Editing a nanobody against glucose-inhibited division protein B

How can a few loops satisfy a surface where acidic, basic and aromatic side chains lie close together? Any charge that is buried needs a partner, and any ring needs room. That is the problem posed by this site on Halomonas glucose-inhibited division protein B.

Target: MVVLALLALTACSDREEKVRQATLAVLVNQAEQLDGSRVATQGVVRHFEDPLHYWIEDEDLNRVEIFPHERIAPHLGETVRVVGVFEYSSAEGRRVTLESVEPIKTP

Starting nanobody: EVQLVESGGGLVQPGGSLRLSCAASGGTFSTDLMGWFRQAPGKEREFVAAIRLSDGYTAYADSVKGRFTISADNSKNTAYLQMNSLKPEDTAVYYCAKYRYPGLDDWGQGTLVTVSS

A model of the two together, with the target as the first chain:
């Protein structure tokens, strides 16, 4: 029961206060360094259907997978700005869990 | 299960050329990316080039634009990297990567390229 207040103190504060603006290229090239950060980034929404995945990508083919699927699926084919928690591991790859998503104008 | 096998590395003089190949087997390749990364001793892996197999779109790191060309033969699940005008700073282990899922990379074992007089 006694565990551990130790953990909780610092992490919540730091995450709430910092949203890092990062291109997809930065997220790909610095994935390990940015793991756990809140990020703002943008790209075009694309997907596979089988198995089902959604991601955003840029013109250099940098990609970050986006979750949850129900929040991103309505934006398929659109350019979006997303804010969320970025995570990277060798088992699960680069992903952002959305806090917000907003279409950017498409002429 | 995907296996990636790189070949074509070696020792070459500055200004020379090499062609790397990466053959992929197993798994599904529709709409997938294949790419090349490199890692010099004591440095982090860096992106070199990628090709989207579905439509042939290509991307390159600035340091290699104009000198390297990525291509693919979809019928053989093989990507190629033509490296021209090689410089000593191109010396690295070159890894082929396949992007089965967005954000999840599979890697080959690497092929060493040494550019030295």
């Amino acid at each position: 029961m006694v565990v551990l207040a130790l953990l909780a103190l610092t992490a919540c504060s730091d995450r709430e206060e910092k949203v890092r603006q990062a291109t997809l290229a930065v997220l790909v090239n610095q994935a390990e360094q940015l793991d756990g950060s809140r990020v703002a980034t943008q790209g075009v929404v694309r997907h596979f259907e089988d198995p089902l995945h959604y991601w955003i990508e840029d013109e250099d083919l940098n990609r970050v997978e986006i979750f949850p699927h129900e929040r991103i699926a309505p934006h398929l084919g659109e350019t979006v700005r997303v804010v969320g928690v970025f995570e990277y591991s060798s088992a699960e790859g680069r992903r952002v869990t959305l806090e917000s998503v907003e279409p950017i104008k498409t002429p | 299960e995907v296996q990636l096998v790189e070949s074509g590395g070696g020792l070459v003089q500055p200004g020379g050329s090499l062609r790397l190949s990466c053959a992929a087997s197993g798994g599904t390749f529709s709409t997938d990316l294949m790419g090349w990364f490199r890692q010099a001793p004591g440095k982090e892996r860096e992106f070199v080039a990628a090709i989207r197999l579905s439509d042939g779109y290509t991307a390159y790191a600035d340091s290699v634009k104009g000198r390297f060309t990525i291509s693919a033969d979809n019928s053989k699940n093989t990507a190629y990297l033509q490296m021209n005008s090689l410089k000593p700073e191109d010396t690295a282990v070159y890894y082929c990567a396949k992007y089965r899922y967005p954000g999840l990379d599979d890697w080959g074992q690497g092929t060493l390229v040494t550019v030295s007089s």

Every structure and effect here is a model's prediction, plausible but untested by experiment. Numbering is sequential along each chain, rather than by an antibody scheme. Each step edits the incumbent, the best nanobody so far. We begin with one that the model cannot place confidently on the target.

Step 1. Q: Compare the incumbent with a variant carrying Tyr57Phe in CDR2 and Gly103Tyr in CDR3: which is predicted to bind more tightly? A: The incumbent. One edit removes a hydroxyl and the other adds a bulky ring, but neither design docks reliably, so we cannot assign blame.

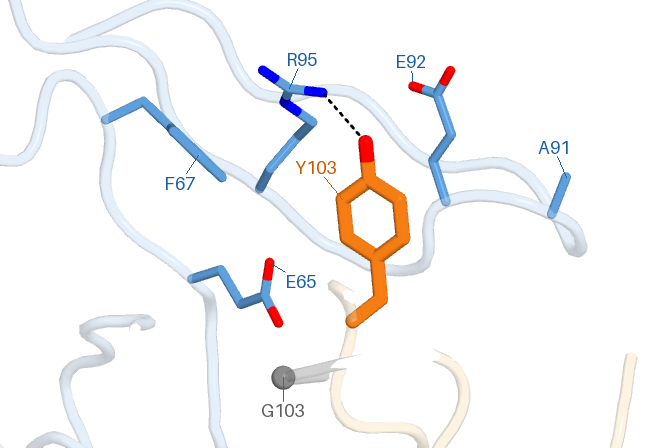
Gly103Tyr near target Glu65, Phe67 and Glu92, with the old binder laid onto the new pose, the old side chain gray, the new orange and target residues blue. Dashes in these pictures mark polar contacts in a single prediction; some don't hold up in repeat predictions, and the text doesn't count them.

Step 2. Q: Would Tyr101Phe, in CDR3, count as maturing the predicted affinity? A: No, it stays about flat. The ring survives and the hydroxyl goes, with the pose still uncertain. The edit is not kept.

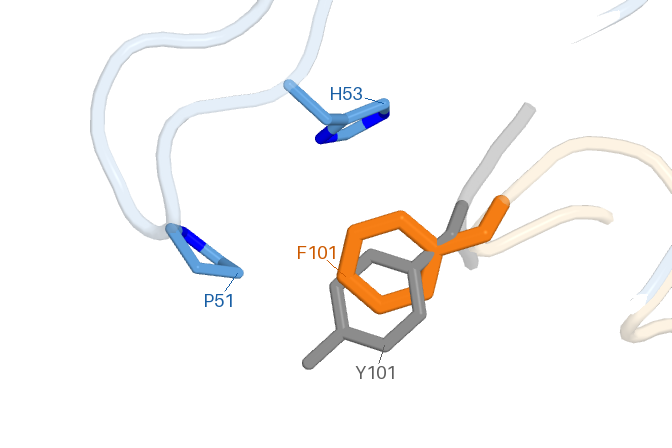
Tyr101Phe near target Pro51 and His53.

Step 3. Q: Does Tyr57Asn gain or lose modelled affinity? A: It loses. A small amide offers less packing surface than a ring, though without a dependable pose that explanation is a guess.

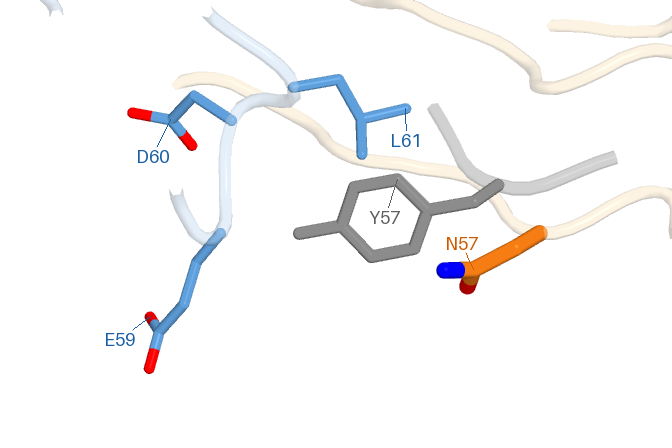
Tyr57Asn near target Glu59, Asp60 and Leu61.

Step 4. Q: Should we expect a better binder from ordering Tyr101Glu with Pro102Asp? A: No, a worse one is predicted. CDR3 exchanges an aromatic ring and a rigid proline for two acids, and no trustworthy contacts tell us which matters.

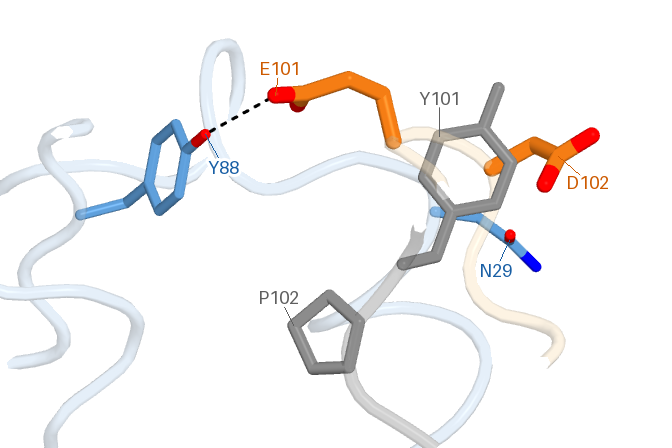
Tyr101Glu and Pro102Asp with target Asn29 and Tyr88, the old binder laid onto the new pose.

Step 5. Q: Does Arg52Leu with Tyr57Asn make a weaker or stronger partner? A: Weaker, the model suggests. CDR2 gives up a charge and a ring, and docking remains unresolved. Tyr57Asn already loses alone, so we learn little about the leucine.

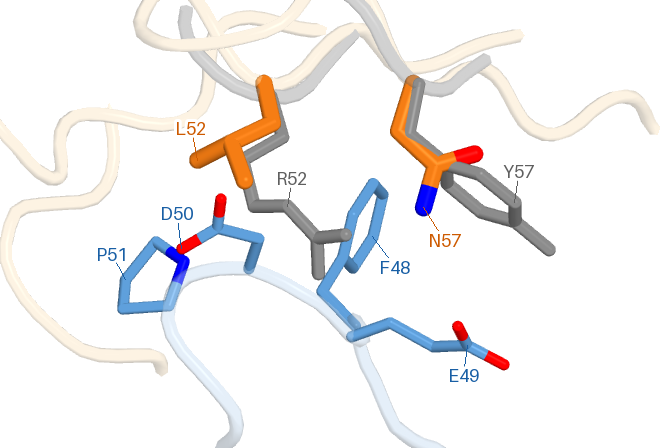
Arg52Leu and Tyr57Asn with target Phe48, Glu49, Asp50 and Pro51, the old binder laid onto the new pose.

Step 6. Q: Which is predicted to hold tighter, the incumbent or a variant with Thr31Ser in CDR1 and Leu104Gln in CDR3? A: Neither; they look equivalent. Both new side chains are more polar, and neither finds a lasting contact. The starting sequence stays.

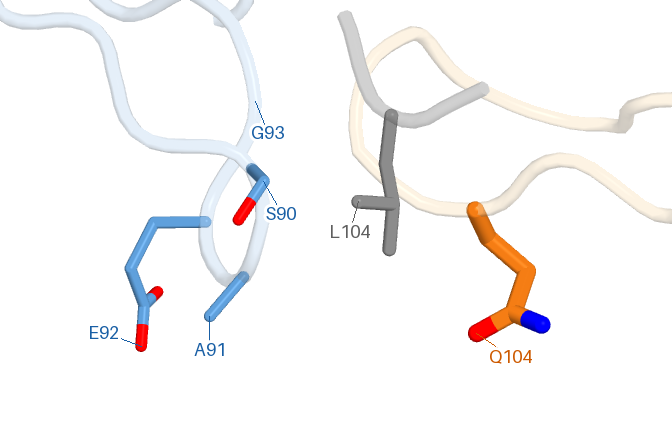
Leu104Gln near target Ser90, Ala91, Glu92 and Gly93.

Step 7. Q: Is Tyr99His, in CDR3, expected to mature affinity? A: Yes, predicted affinity rises. We now have a credible pose, with His99 resting against target Arg63. Perhaps the smaller ring fits more easily beside that long side chain. This variant becomes the incumbent.

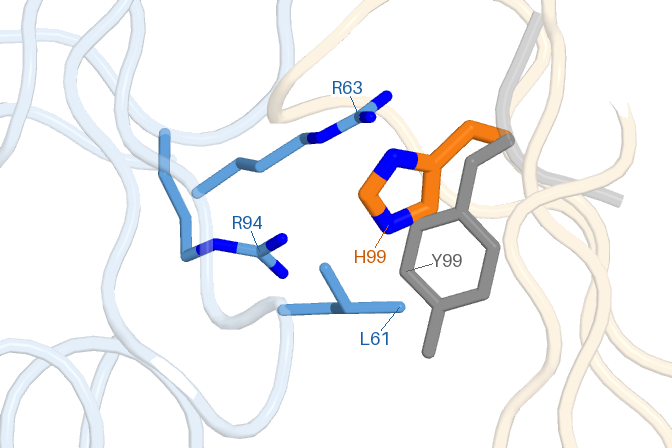
Tyr99His near target Leu61, Arg63 and Arg94.

Step 8. Q: Does Arg52Ala gain or lose computed affinity? A: It loses heavily, and the pose becomes uncertain again. The binder's Arg52 lies close to target Arg46, a like charge, but it also forms a salt bridge with target Glu57 and leans on Leu61. Those contacts apparently outweigh any repulsion, and alanine can supply neither.

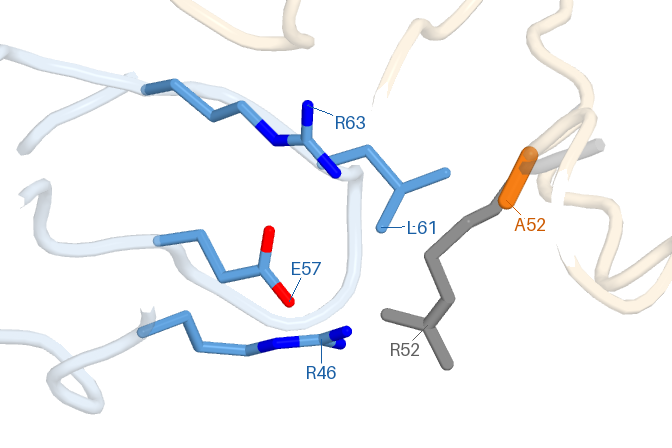
Arg52Ala near target Arg46, Glu57 and Leu61, the variant laid onto the earlier design's pose.

Step 9. Q: Would ordering Tyr57Trp get us a better predicted binder? A: No, a far worse one, with no reliable placement. The binder's Tyr57 hydrogen-bonds to the backbone of target Glu59 and lies against Glu59 and Leu61. Tryptophan is larger and asparagine smaller, and both lose, suggesting that tyrosine's particular shape and hydroxyl suit this spot.

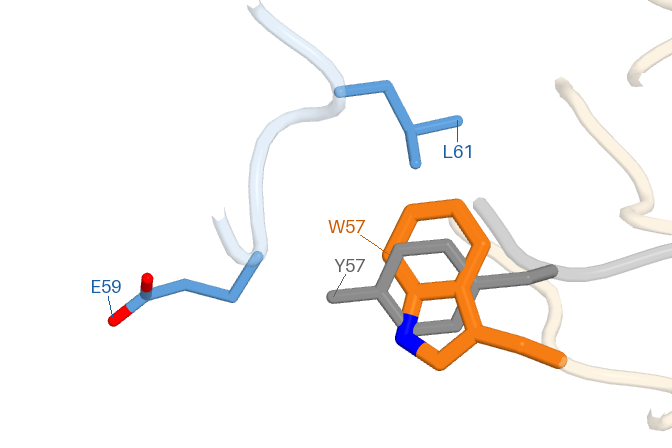
Tyr57Trp near target Glu59 and Leu61.

Step 10. Q: Does Ser30His in CDR1, together with His99Glu, make a weaker or stronger partner? A: Much stronger, by prediction. Glu99 keeps the contact with target Arg63 and adds a salt bridge to it, while the binder's Tyr101 gains a hydrogen bond to the backbone of target Glu92. Ser30 rests on target Pro51, whereas His30 has no stable contact. The charge pair is a tempting explanation, but this step cannot separate the edits. Both are carried forward.

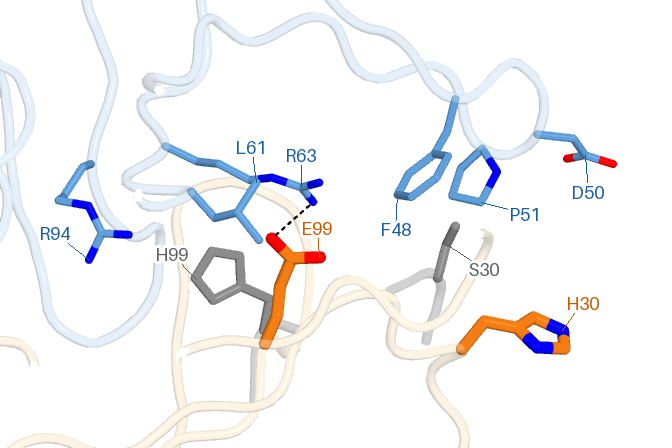
Ser30His and His99Glu with target Phe48, Pro51, Arg63 and Arg94.

Step 11. Q: Compare Gly103Ser with the incumbent: which is modelled as binding more tightly? A: The incumbent, by a wide margin. Gly103 makes a backbone-to-backbone hydrogen bond with target Arg94, while serine only grazes Arg63 and Arg94. Tyr101's bond to target Glu92 also goes. The loop probably needs glycine's small size or backbone freedom, which would fit step 1 too.

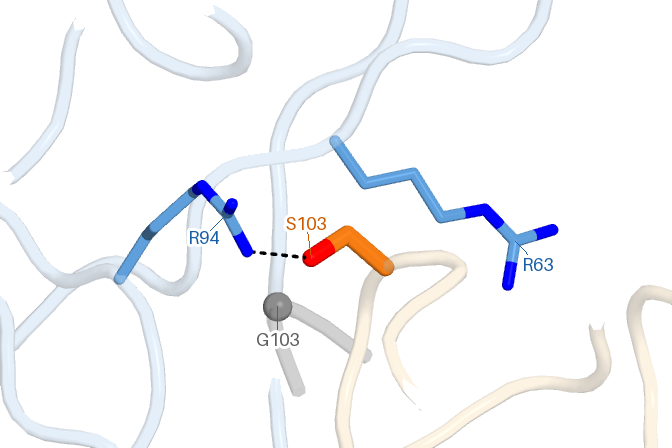
Gly103Ser near target Arg63 and Arg94.

Step 12. Q: Would Tyr57Asp with Tyr101Ser mature the predicted affinity? A: No, it erodes sharply. Asp57 forfeits the bond to target Glu59 and scarcely reaches Leu61. Ser101 forfeits the bond to target Glu92 and only brushes His53, where the ring had packed. The binder's Asp32 also loses its packing against target Phe48. Both short replacements seem to leave gaps, though their shares of the loss are unknown.

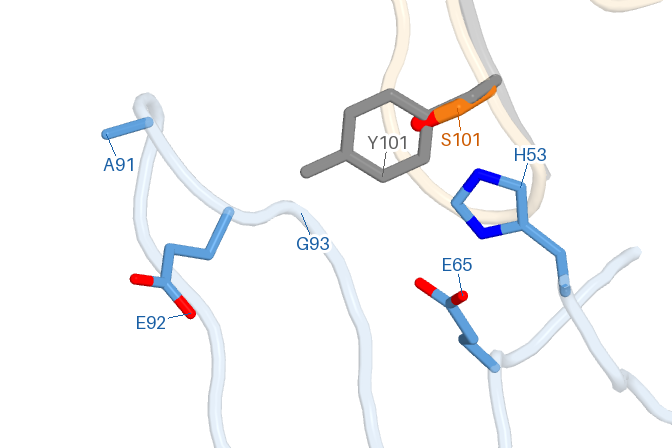
Tyr101Ser near target His53, Glu65 and Glu92.

Step 13. Q: Does Leu104Lys gain or lose affinity in the model? A: It gains. Leucine lies along target Ala91, Glu92 and Gly93; lysine keeps the Ala91 contact and hydrogen-bonds to its backbone. Elsewhere, binder Ser54 bonds to target Arg46, and binder Ala59 and Tyr101 settle against target Leu61 and Pro51, respectively. Some contacts lapse, including Tyr101's bond to target Glu92, so the benefit may reflect a wider readjustment. Lys104 joins the incumbent.

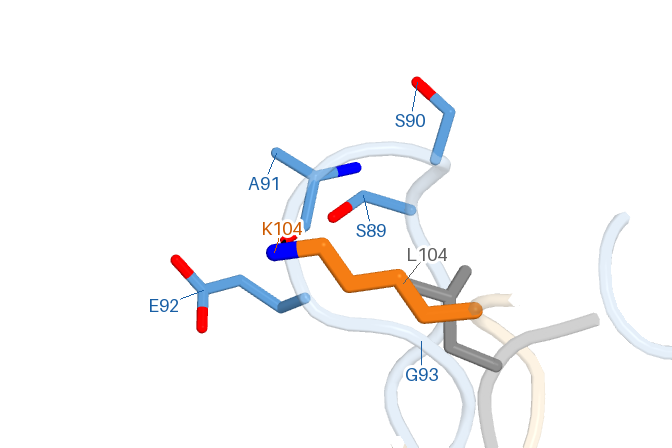
Leu104Lys near target Ser90, Ala91, Glu92 and Gly93.

Step 14. Q: Should ordering Thr31Phe give us a better binder? A: No, we expect a worse one. The ring, like the threonine, only skims target Phe48. The binder's Glu99 even gains a salt bridge with target Arg94, so the contacts do not explain the decline.

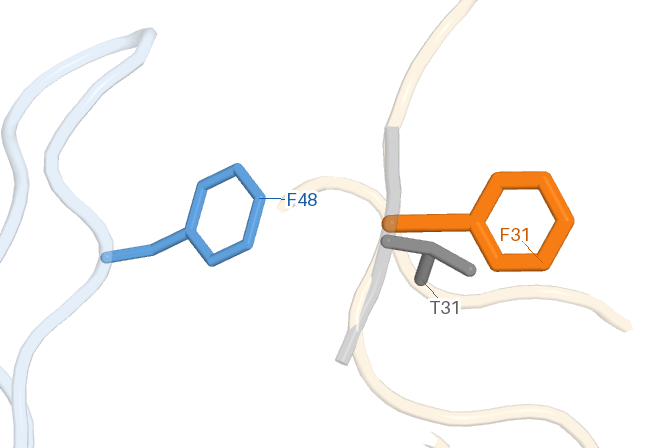
Thr31Phe near target Phe48.

Step 15. Q: Is the His30Ser variant a weaker or stronger partner? A: Weaker, the prediction says. In the incumbent, His30 now packs against target Phe48, which serine hardly reaches. Binder Asp32 loses its own contact with Phe48, and binder Ser54 its bond to target Arg46. This reversal isolates a contribution from His30, whose ring may steady the neighbouring contacts.

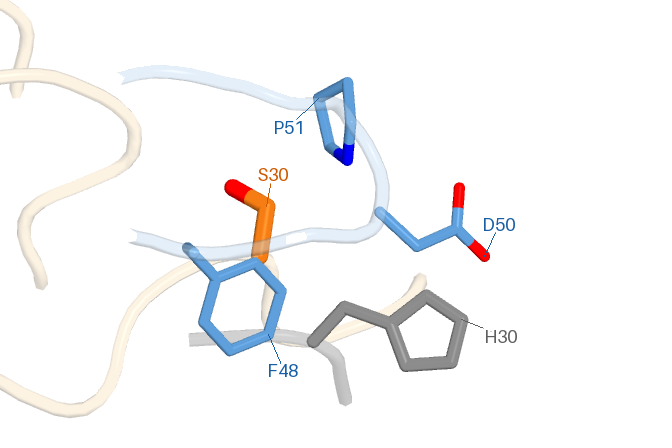
His30Ser near target Phe48, Asp50 and Pro51.

Step 16. Q: Which is predicted to bind more tightly, the incumbent or a variant with Lys104Leu and Asp105Phe in CDR3? A: The variant, and both edits are kept. Leucine gives up the hydrogen bond but nestles against target Ala91 and Glu92, and binder Glu99 gains a salt bridge with target Arg94. This sequence differs from the lower-ranked step 10 design only by Asp105Phe, which points to that edit. Neither residue at 105 contacts the target consistently, so its effect is presumably indirect, through loop shape or charge.

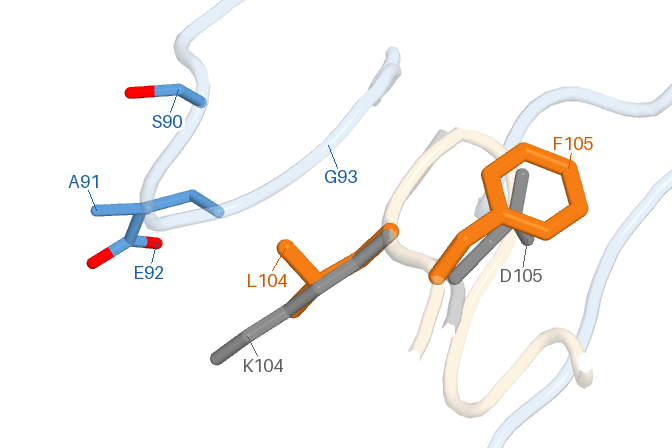
Lys104Leu and Asp105Phe with target Ser90, Ala91, Glu92 and Gly93.

Step 17. Q: Would Thr31Met with Pro102His count as affinity-maturing? A: No, computed affinity falls steeply. Pro102 fits against target Trp55, Arg63, Val64 and Glu65, and its backbone bonds to that of Arg94. Histidine retains only Glu65, adding a hydrogen bond there, and Met31 loses threonine's faint touch on target Phe48. Salt bridges from binder Asp32 to target Arg46 and binder Glu99 to target Arg94 also break. Losing proline looks the likelier cause, but the edits are not tested apart.

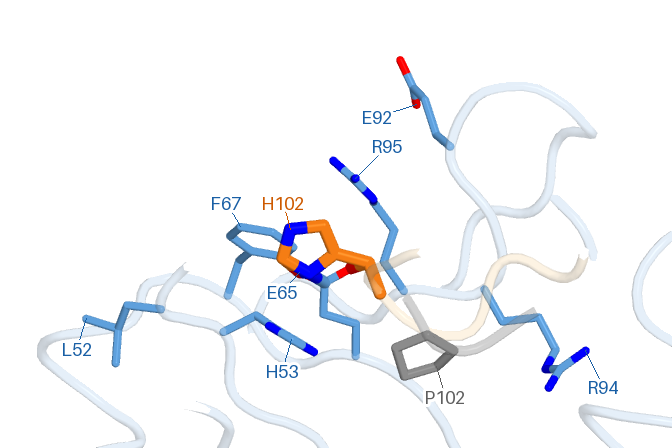
Pro102His near target His53, Glu65 and Arg94.

The best design overall comes from step 16. It carries Ser30His, Tyr99Glu and Asp105Phe, has a confidently modelled interface, and is predicted to bind far better than the start.

Final nanobody: EVQLVESGGGLVQPGGSLRLSCAASGGTFHTDLMGWFRQAPGKEREFVAAIRLSDGYTAYADSVKGRFTISADNSKNTAYLQMNSLKPEDTAVYYCAKERYPGLFDWGQGTLVTVSS

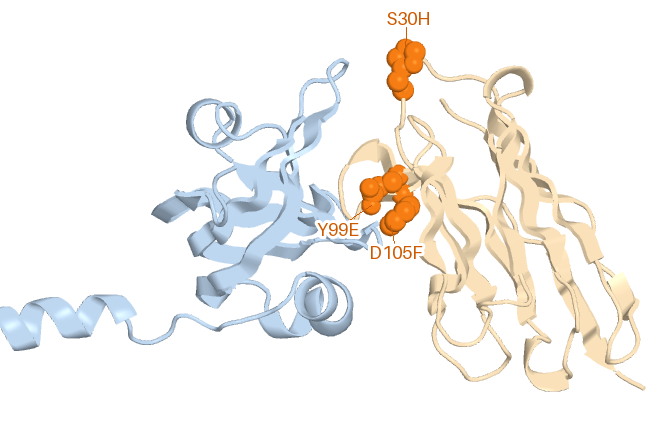
The whole final complex, with the target pale blue, the binder pale orange and side chains that differ from the start as orange spheres.

What, then, does this target want? The predictions favor acids facing its arginines: binder Asp32 pairs with target Arg46 and Arg63, and binder Glu99 with target Arg63 and Arg94. In return, target Glu57 takes the binder's Arg52.

Around those charges, they favor rings of matching size: binder His30 on target Phe48, Tyr57 on target Glu59 and Leu61, and Tyr101 on target Pro51 and His53. In CDR3, they favor a compact Pro102 and Gly103 against the target's strands. Position 104 accepts leucine or lysine beside target Ala91, and phenylalanine is preferred to aspartate at 105.

They discourage shortening the binder's Arg52, replacing Tyr57, putting short polar residues at 101, disturbing the proline and glycine, or adding bulk at 31.